The target is a DUF2769 domain-containing protein from Archaea, and the sequence used here may be one domain of it.

Target sequence: MPKDMTFEKTMEAMSKMSPEEMKNTIAELTKMCICGKCPSYKGTGEKRLLFCATGKSTLIKNEKGCLCPTCPVTEKIGLRWIYYCTKGSGKEQSGM

Starting binder, a helical minibinder of 90 residues: SLERQIEEILEGIRRVMSHPGTKEEIAEMARERGVSAEEYSKLFFRKAFRMELERRGLPDDYSDEDLDKIYAPFAAEMARREAEERRRNQ

Co-folded model of the target and the binder:
């Protein structure tokens, strides 16, 4: 069932943002991100977060589990995939 | 078929939740929130299941109670497989 803030509605809203608005939105989402706790992230040397919005990592190679189902960003922007760190952002996995 | 897609969903979730790293972080997150690891695991399962339904375009006609009923045998199977693995490694 669609929600008020579906992934598609969120992507549409983000597409209308100025660069400054997008920068602020990314900063806010990054504060909510739990990638740093993820078993696939730890020990890789990776320092980036928010792969779901910013694209896959070049350092994370092994899928050792995924915490994205309970990540606050998942609910906030209506994400429905996992392993963004190795498979790509939500936009890339949706085919948008 | 729907039955096949549900089986694929469950197997995919099992692979994620059975990782030792995922189990360790679920336990830590549960402790931070003041709930049991089992309670937080049920929450994780419900969120993952609903996400997969949406991703596949399947109707989400499940209550939390329905998902907890599905989770019970799912969790028992994970525990059984873990016990078998430990015995083989001893």
């Amino acid at each position: 069932m669609p929600k008020d803030m579906t992934f598609e509605k969120t992507m549409e809203a983000m597409s209308k943002m100025s660069p400054e608005e997008m920068k602020n939105t990314i900063a806010e989402l990054t504060k909510m991100c739990i990638c740093g706790k993820c078993p696939s992230y730890k020990g890789t040397g990776e320092k980036r977060l928010l792969f779901c919005a910013t694209g896959k990592s070049t350092l994370i190679k092994n899928e050792k589990g995924c915490l994205c189902p309970t990540c606050p960003v998942t609910e906030k922007i209506g994400l429905r995939w996992i392993y963004y760190c190795t498979k790509g952002s939500g936009k890339e996995q949706s085919g948008m | 078929s729907l039955e096949r897609q549900i089986e694929e969903i469950l197997e995919g979730i099992r692979r994620v939740m059975s990782h030792p790293g995922t189990k360790e972080e679920i336990a830590e997150m549960a402790r931070e929130r003041g709930v049991s690891a089992e309670e937080y695991s049920k929450l994780f399962f419900r969120k993952a299941f609903r996400m997969e339904l949406e991703r596949r375009g399947l109707p989400d006609d499940y209550s939390d109670e329905d998902l907890d009923k599905i989770y019970a045998p799912f969790a028992a199977e994970m525990a059984r497989r873990e016990a078998e693995e430990r015995r083989r490694n001893q």

The site centres on a target loop running from Glu63 through Gly65, Cys66 and Leu67 to Pro69 and Thr70. It offers both nonpolar surface and backbone groups for hydrogen bonding. Around it lie the target's charged Lys37, Lys42, Glu75 and Arg80, and the aromatic Trp81. The starting binder meets this site mainly with helices 2 and 3.

All structures and binding outcomes described here are computed, not measured. Each mutant is made from the best design so far, called the incumbent, and compared with it.

## Mutant 1: R55F

Problem: What happens when R55F puts an aromatic ring in the binder's helix 3?

Solution: The mutant scores below the incumbent. Arg55 lies against the target's Arg80 and Trp81, whereas the Phe55 binder cannot be placed reliably. A ring might seem a good partner for tryptophan, but this spot may need arginine's reach or polar tip.

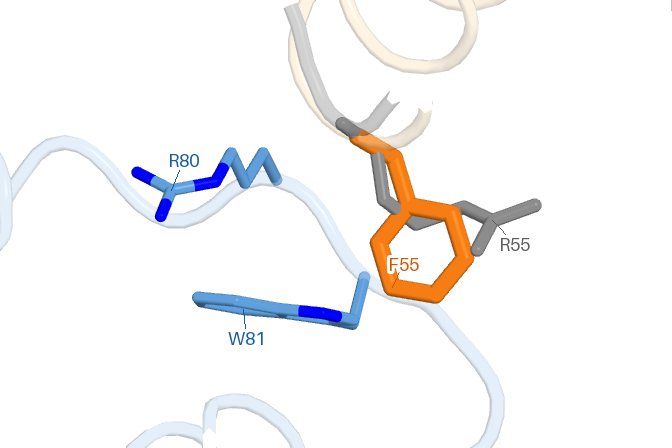
R55F laid onto the earlier pose, with the old side chain gray, the new one orange, and target Arg80 and Trp81 blue. The close-ups each come from a single predicted structure, whose polar contacts are dashed; a bond that most other predictions lack is treated as absent in the text.

## Mutant 2: K47I

Problem: How does K47I, which removes a charge from helix 3, fare?

Solution: It is predicted to bind worse. Lys47 rests its hydrocarbon stem on target Pro69 and Thr70 and forms a salt bridge with Glu75. Isoleucine is shorter and cannot pair with the acid, which may be why no dependable pose emerges.

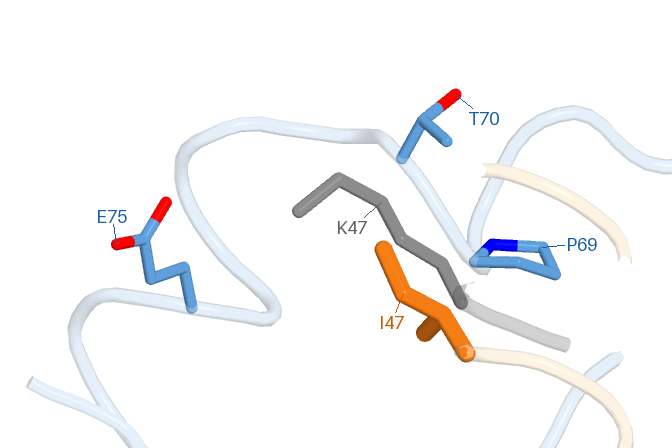
K47I beside target Pro69, Thr70 and Glu75.

## Mutant 3: M51V

Problem: M51V exchanges one nonpolar residue for another in helix 3. What follows?

Solution: The mutant comes out far behind in the prediction. Met51 touches target Pro69, Thr74 and Arg80, and with valine the binding arrangement becomes uncertain. A short, branched side chain probably cannot span this patch as flexible methionine does.

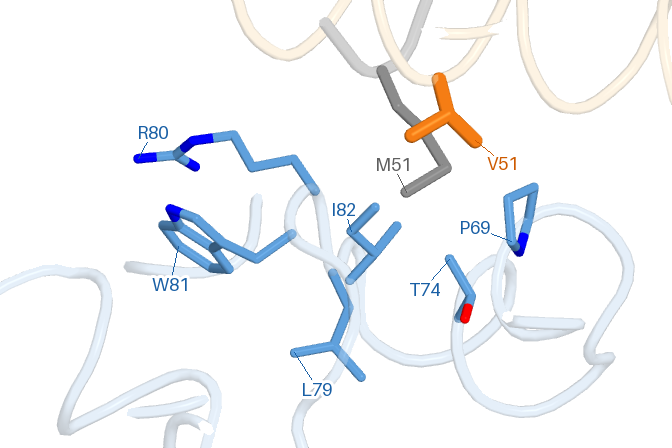
M51V with target Pro69, Thr74, Arg80 and Trp81.

## Mutant 4: H19W+M51V

Problem: What does H19W+M51V do, pairing that valine with tryptophan in the loop after helix 1?

Solution: It scores far below the incumbent. His19 hydrogen-bonds to the backbone of target Glu63 and touches Lys64 and Gly65, but the mutant gives no trustworthy pose. M51V alone is already very costly, so tryptophan's own effect is unknown.

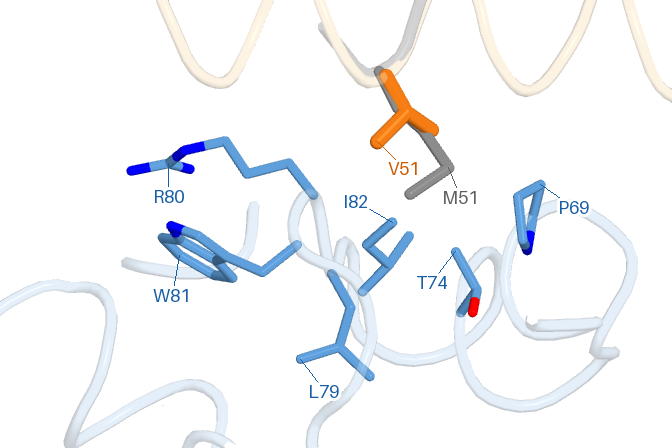
M51V from the double mutant, laid onto the earlier pose near target Pro69, Thr74 and Arg80.

## Mutant 5: M51G

Problem: What if M51G removes this helix 3 side chain entirely?

Solution: The replacement is predicted to be deleterious, though less so than valine. Glycine has nothing to lay against target Pro69, Thr74 and Arg80, and the complex is left unresolved. Lost packing fits both replacements, but the contacts do not explain their order.

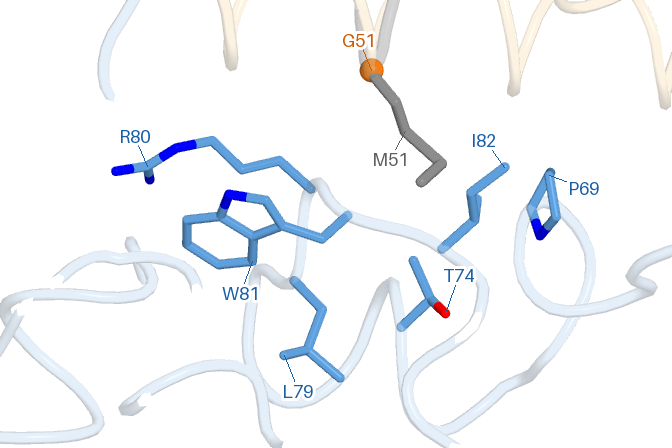
M51G laid onto the earlier pose near target Pro69, Thr74 and Arg80.

## Mutant 6: E54R

Problem: How does the charge reversal E54R in helix 3 turn out?

Solution: It is predicted to be neutral and is not kept. Glu54 forms a salt bridge with target Arg80, while Arg54 forms one with target Asp4 instead. One ion pair apparently stands in for the other.

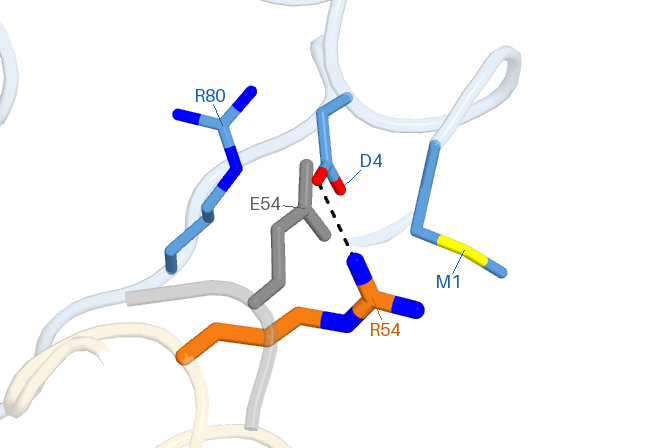
E54R with target Met1, Asp4 and Arg80.

## Mutant 7: E25D+F44H

Problem: E25D+F44H shortens an acid in helix 2 and makes a ring in helix 3 polar. What is the result?

Solution: The mutant is less likely to bind, by the model. Glu25 touches target Lys37 and Leu67 and pairs with Lys42, while Phe44 covers target Leu67, Pro69 and Thr70. The new contacts cannot be assigned with confidence. Histidine may suit that largely nonpolar surface poorly, but either replacement could be responsible.

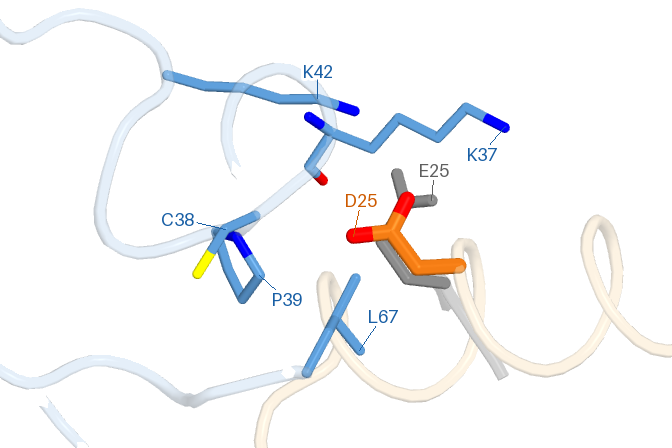
E25D near target Lys37, Lys42 and Leu67.

## Mutant 8: A48S

Problem: What comes of adding a hydroxyl to helix 3 with A48S?

Solution: The mutant scores about level with the incumbent, which stays. Alanine and serine both touch target Pro69, so this small addition seems to alter little.

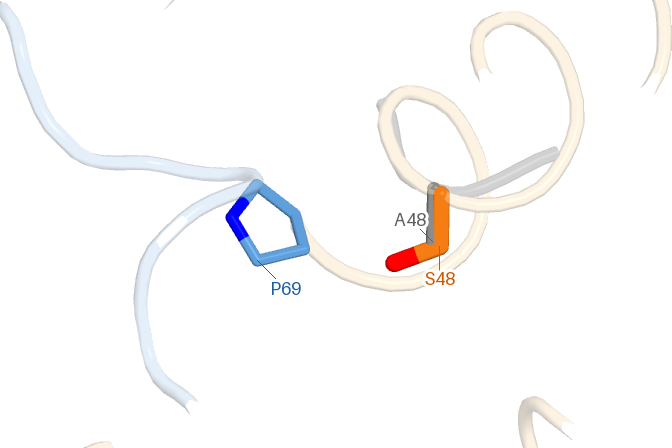
A48S beside target Pro69.

## Mutant 9: M29Q

Problem: M29Q puts a polar side chain of similar length in helix 2. How does it compare?

Solution: The prediction hardly moves, and methionine stays. Met29 lies against target Leu67, whereas Gln29 only grazes target Lys37, and the binder's Phe44 also loses touch with Leu67. The contacts do not explain why these losses cost so little.

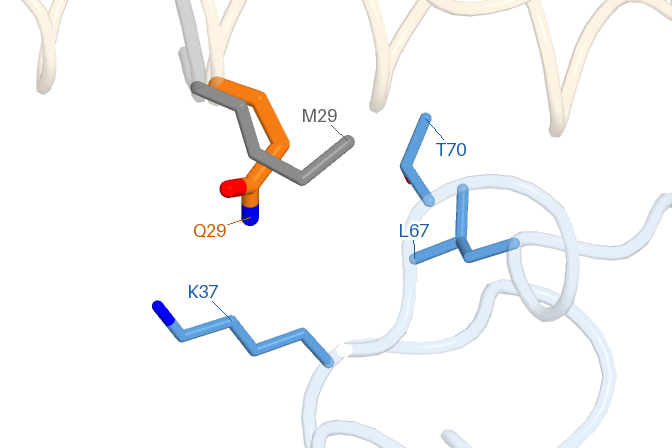
M29Q with target Lys37, Leu67 and Thr70.

## Mutant 10: H19F+A48F

Problem: What happens when H19F+A48F places phenylalanine in both the loop and helix 3?

Solution: The mutant comes out far ahead in the prediction and becomes the incumbent. Phe19 gives up the hydrogen bond to target Glu63 but stays against Lys64 and Gly65. Phe48 keeps alanine's contact with target Pro69 and also reaches Ile82. Burying more nonpolar surface there is a plausible cause, although this mutant alone cannot divide the credit.

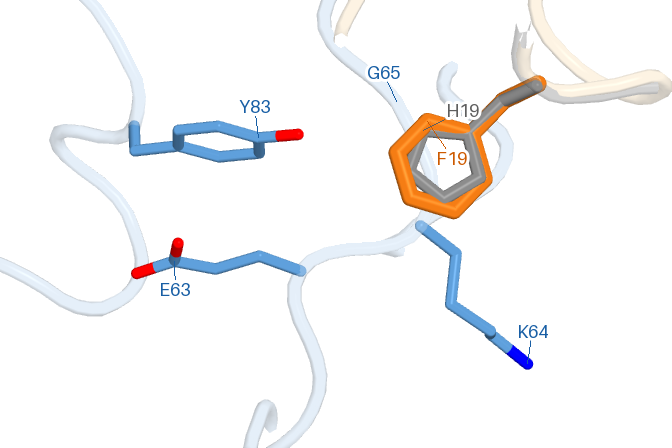
H19F near target Glu63, Lys64, Gly65 and Tyr83.

## Mutant 11: F44M

Problem: How does F44M, trading a ring for a flexible chain in helix 3, fare?

Solution: It is predicted to bind far worse. Phe44 sits on the target's central loop around Pro69, and with methionine no convincing complex forms in the model. Nonpolar character alone appears insufficient, so the broad, flat ring probably matters.

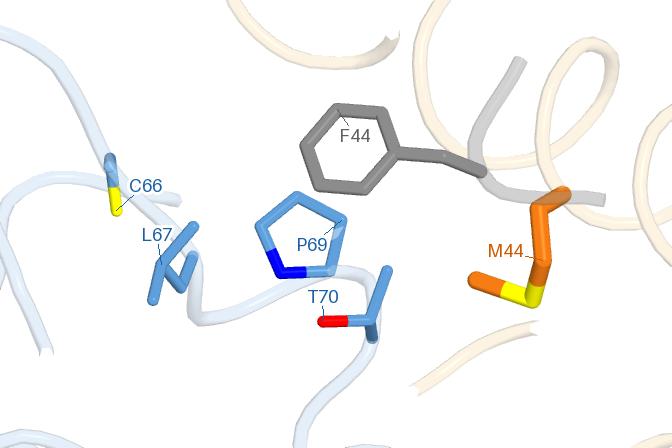
F44M with target Cys66, Leu67, Pro69 and Thr70.

## Mutant 12: M29E+M51E

Problem: What does M29E+M51E do by adding acids to helices 2 and 3?

Solution: The pair is predicted to be strongly deleterious. In the incumbent, Met29 touches target Leu67, and Met51 touches target Pro69, Arg80 and Trp81. The mutant's placement is unreliable. Burying a carboxylate is probably costly despite the positive charges nearby. Earlier mutants point toward position 51, without isolating it here.

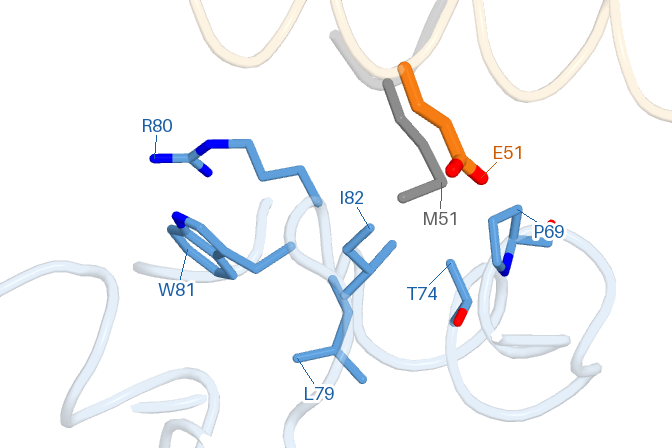
M51E near target Pro69, Arg80 and Trp81.

## Mutant 13: E25A

Problem: E25A trims an acid in helix 2 to a methyl group. What follows?

Solution: The mutant scores above the incumbent and replaces it. Ala25 keeps the contact with target Leu67 while giving up Lys37 and the salt bridge to Lys42. Those losses do not explain a gain. Exposed salt bridges often contribute little, however, and alanine favors helices and may be an easier neighbor for leucine.

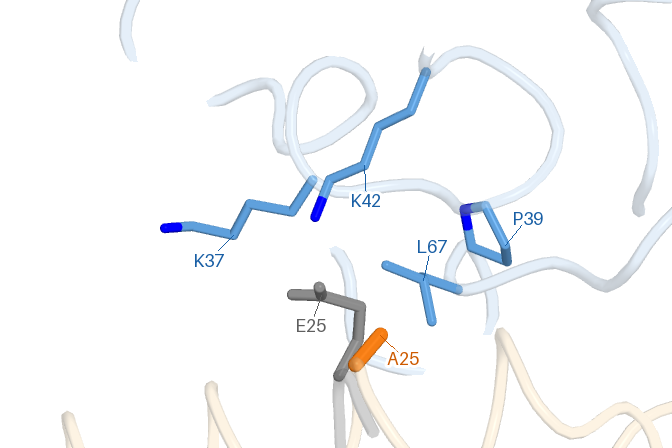
E25A with target Lys37, Pro39, Lys42 and Leu67.

## Mutant 14: T22Q

Problem: What is the effect of T22Q, which lengthens a polar side chain early in helix 2?

Solution: It is predicted to be beneficial and is carried forward. Thr22 only brushes the target, whereas Gln22 lies against target Gly65 and hydrogen-bonds to the backbone of Cys66. The extra reach plausibly anchors this end of the helix.

Other contacts shift too. The binder's Met29, Glu32 and Leu43 gain packing against target Ile34, Lys37 and Thr70, respectively, while its Val16 leaves target Cys66 and its Phe19 leaves Gly65.

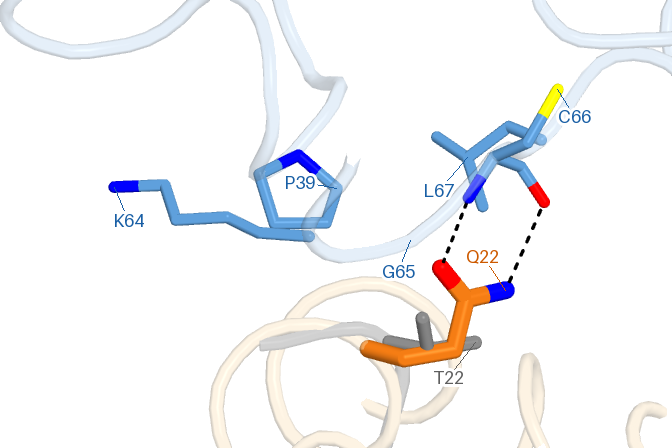
T22Q beside target Lys64, Gly65, Cys66 and Leu67.

## Mutant 15: F19L

Problem: What happens when F19L takes the ring out of the binder's loop?

Solution: The mutant comes out about even in the prediction and is not kept. Leucine leans on target Lys64 just as phenylalanine does, suggesting that this contact needs no aromatic ring.

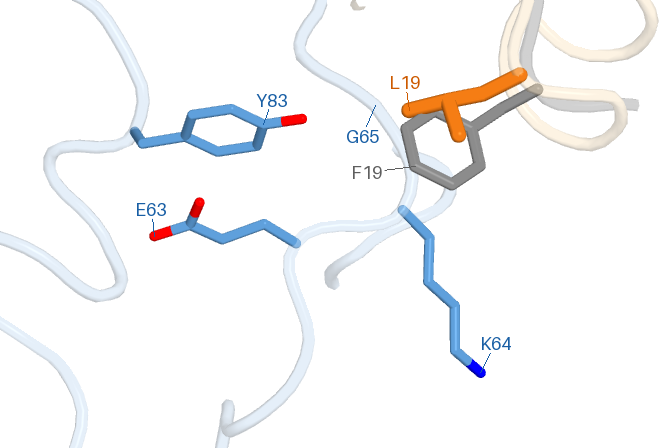
F19L near target Glu63, Lys64, Gly65 and Tyr83.

## Mutant 16: L43I

Problem: L43I moves a side-chain branch closer to the backbone of helix 3. How does it compare?

Solution: Predicted binding is about the same, so leucine stays. Leu43 rests on target Thr70, which Ile43 only skims, and the binder's Lys47 loses its salt bridge to target Glu75. This hints that the cost of K47I involves more than that ion pair.

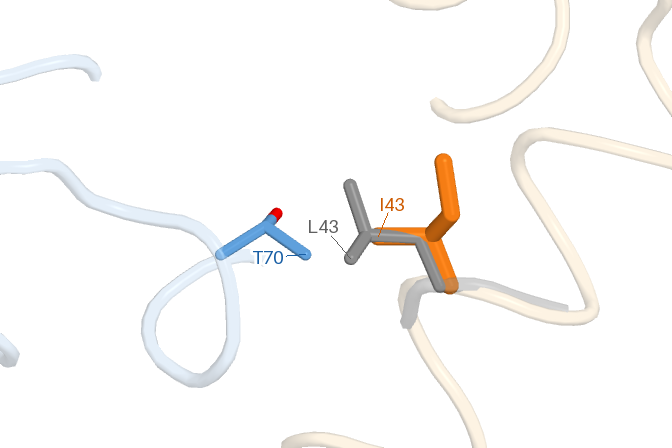
L43I beside target Thr70.

## Mutant 17: A25F+L53R

Problem: What results from A25F+L53R, which adds a ring to helix 2 and a charge to helix 3?

Solution: The mutant is far less likely to bind, by the model. Phe25 touches target Lys37 as well as Leu67, but the binder's Glu28 loses a salt bridge to target Lys42, and its Glu32 stops packing against Lys37. The ring may crowd its neighbors. Position 53 has no lasting target contact before or after, yet arginine could disturb the binder's fold, so the cause remains open.

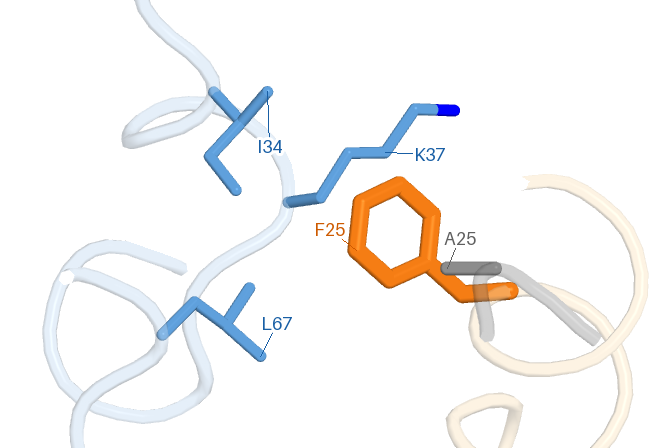
A25F near target Ile34, Lys37 and Leu67, with the old binder laid onto the new pose.

## Mutant 18: L2P+F19N

Problem: How does L2P+F19N fare, with proline opening helix 1 and an amide in the loop?

Solution: The pair is predicted to be neutral, and neither replacement is kept. Neither Leu2 nor Pro2 steadily touches the target, and a helix often tolerates proline at its start. Asn19 keeps the contact with target Lys64 and adds Gly65, so a polar residue seems acceptable here.

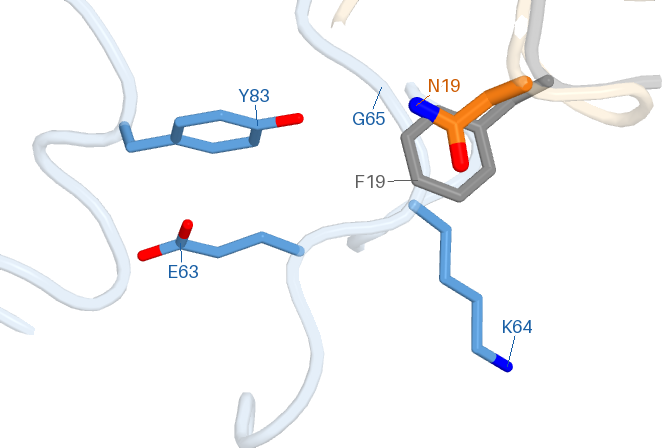
F19N near target Glu63, Lys64, Gly65 and Tyr83.

## Mutant 19: F19H

Problem: What happens when F19H restores the loop's original residue?

Solution: The mutant scores about level with the incumbent, and Phe19 stays. Both rings touch target Lys64. This suggests that A48F supplies most of the gain from H19F+A48F, although the binder has since changed at positions 22 and 25.

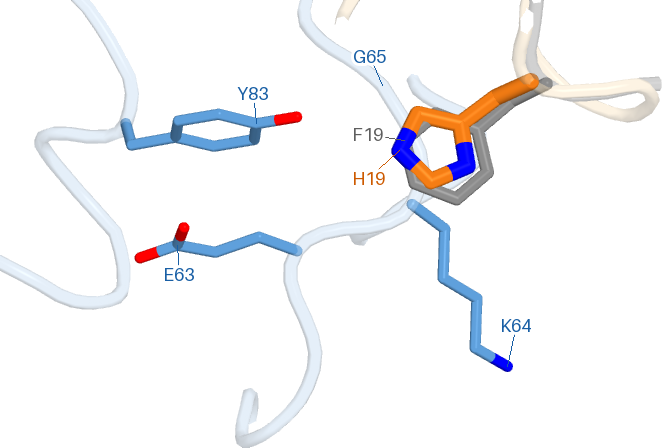
F19H near target Glu63, Lys64, Gly65 and Tyr83.

## The resulting design

The best design overall carries H19F+T22Q+E25A+A48F. It scores far above the starting binder, and its interface is predicted with confidence.

Final sequence: SLERQIEEILEGIRRVMSFPGQKEAIAEMARERGVSAEEYSKLFFRKFFRMELERRGLPDDYSDEDLDKIYAPFAAEMARREAEERRRNQ

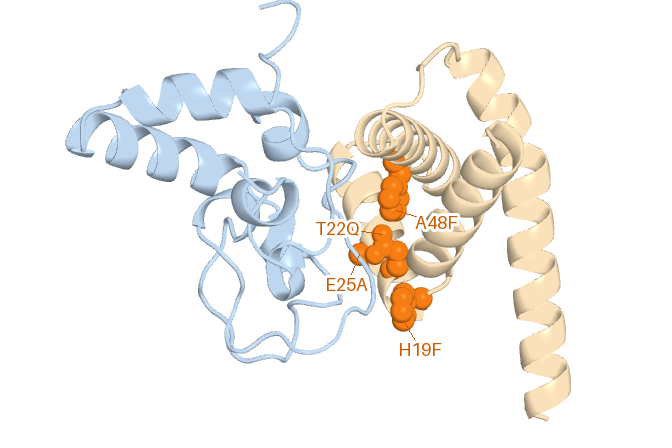
The whole final complex, with the target pale blue, the binder pale orange, and side chains that differ from the start as orange spheres.

## What this target wants

The predictions favor a nonpolar face on binder helix 3 fitted around target Pro69. It combines phenylalanine at 44 over the central loop, phenylalanine at 48 reaching target Ile82, and flexible methionine at 51 extending to target Arg80 and Trp81. Beside these, the binder's long, basic Lys47 and Arg55 are preferred to the nonpolar replacements tried.

On helix 2, the predictions favor glutamine at 22, long enough to hydrogen-bond to the backbone of target Cys66, and a small alanine at 25 against Leu67. The binder's Glu28 and Glu32 pair with target Lys42 and Lys37, though neither is tested directly. Binder position 19 accepts varied side chains, and positions 29, 43 and 54 tolerate glutamine, isoleucine and arginine, respectively.

The changes to avoid, by the model, are shortening Met51 and giving up the ring of Phe44. An acid at 51 and bulk at 25 also look risky, though that evidence comes only from double mutants.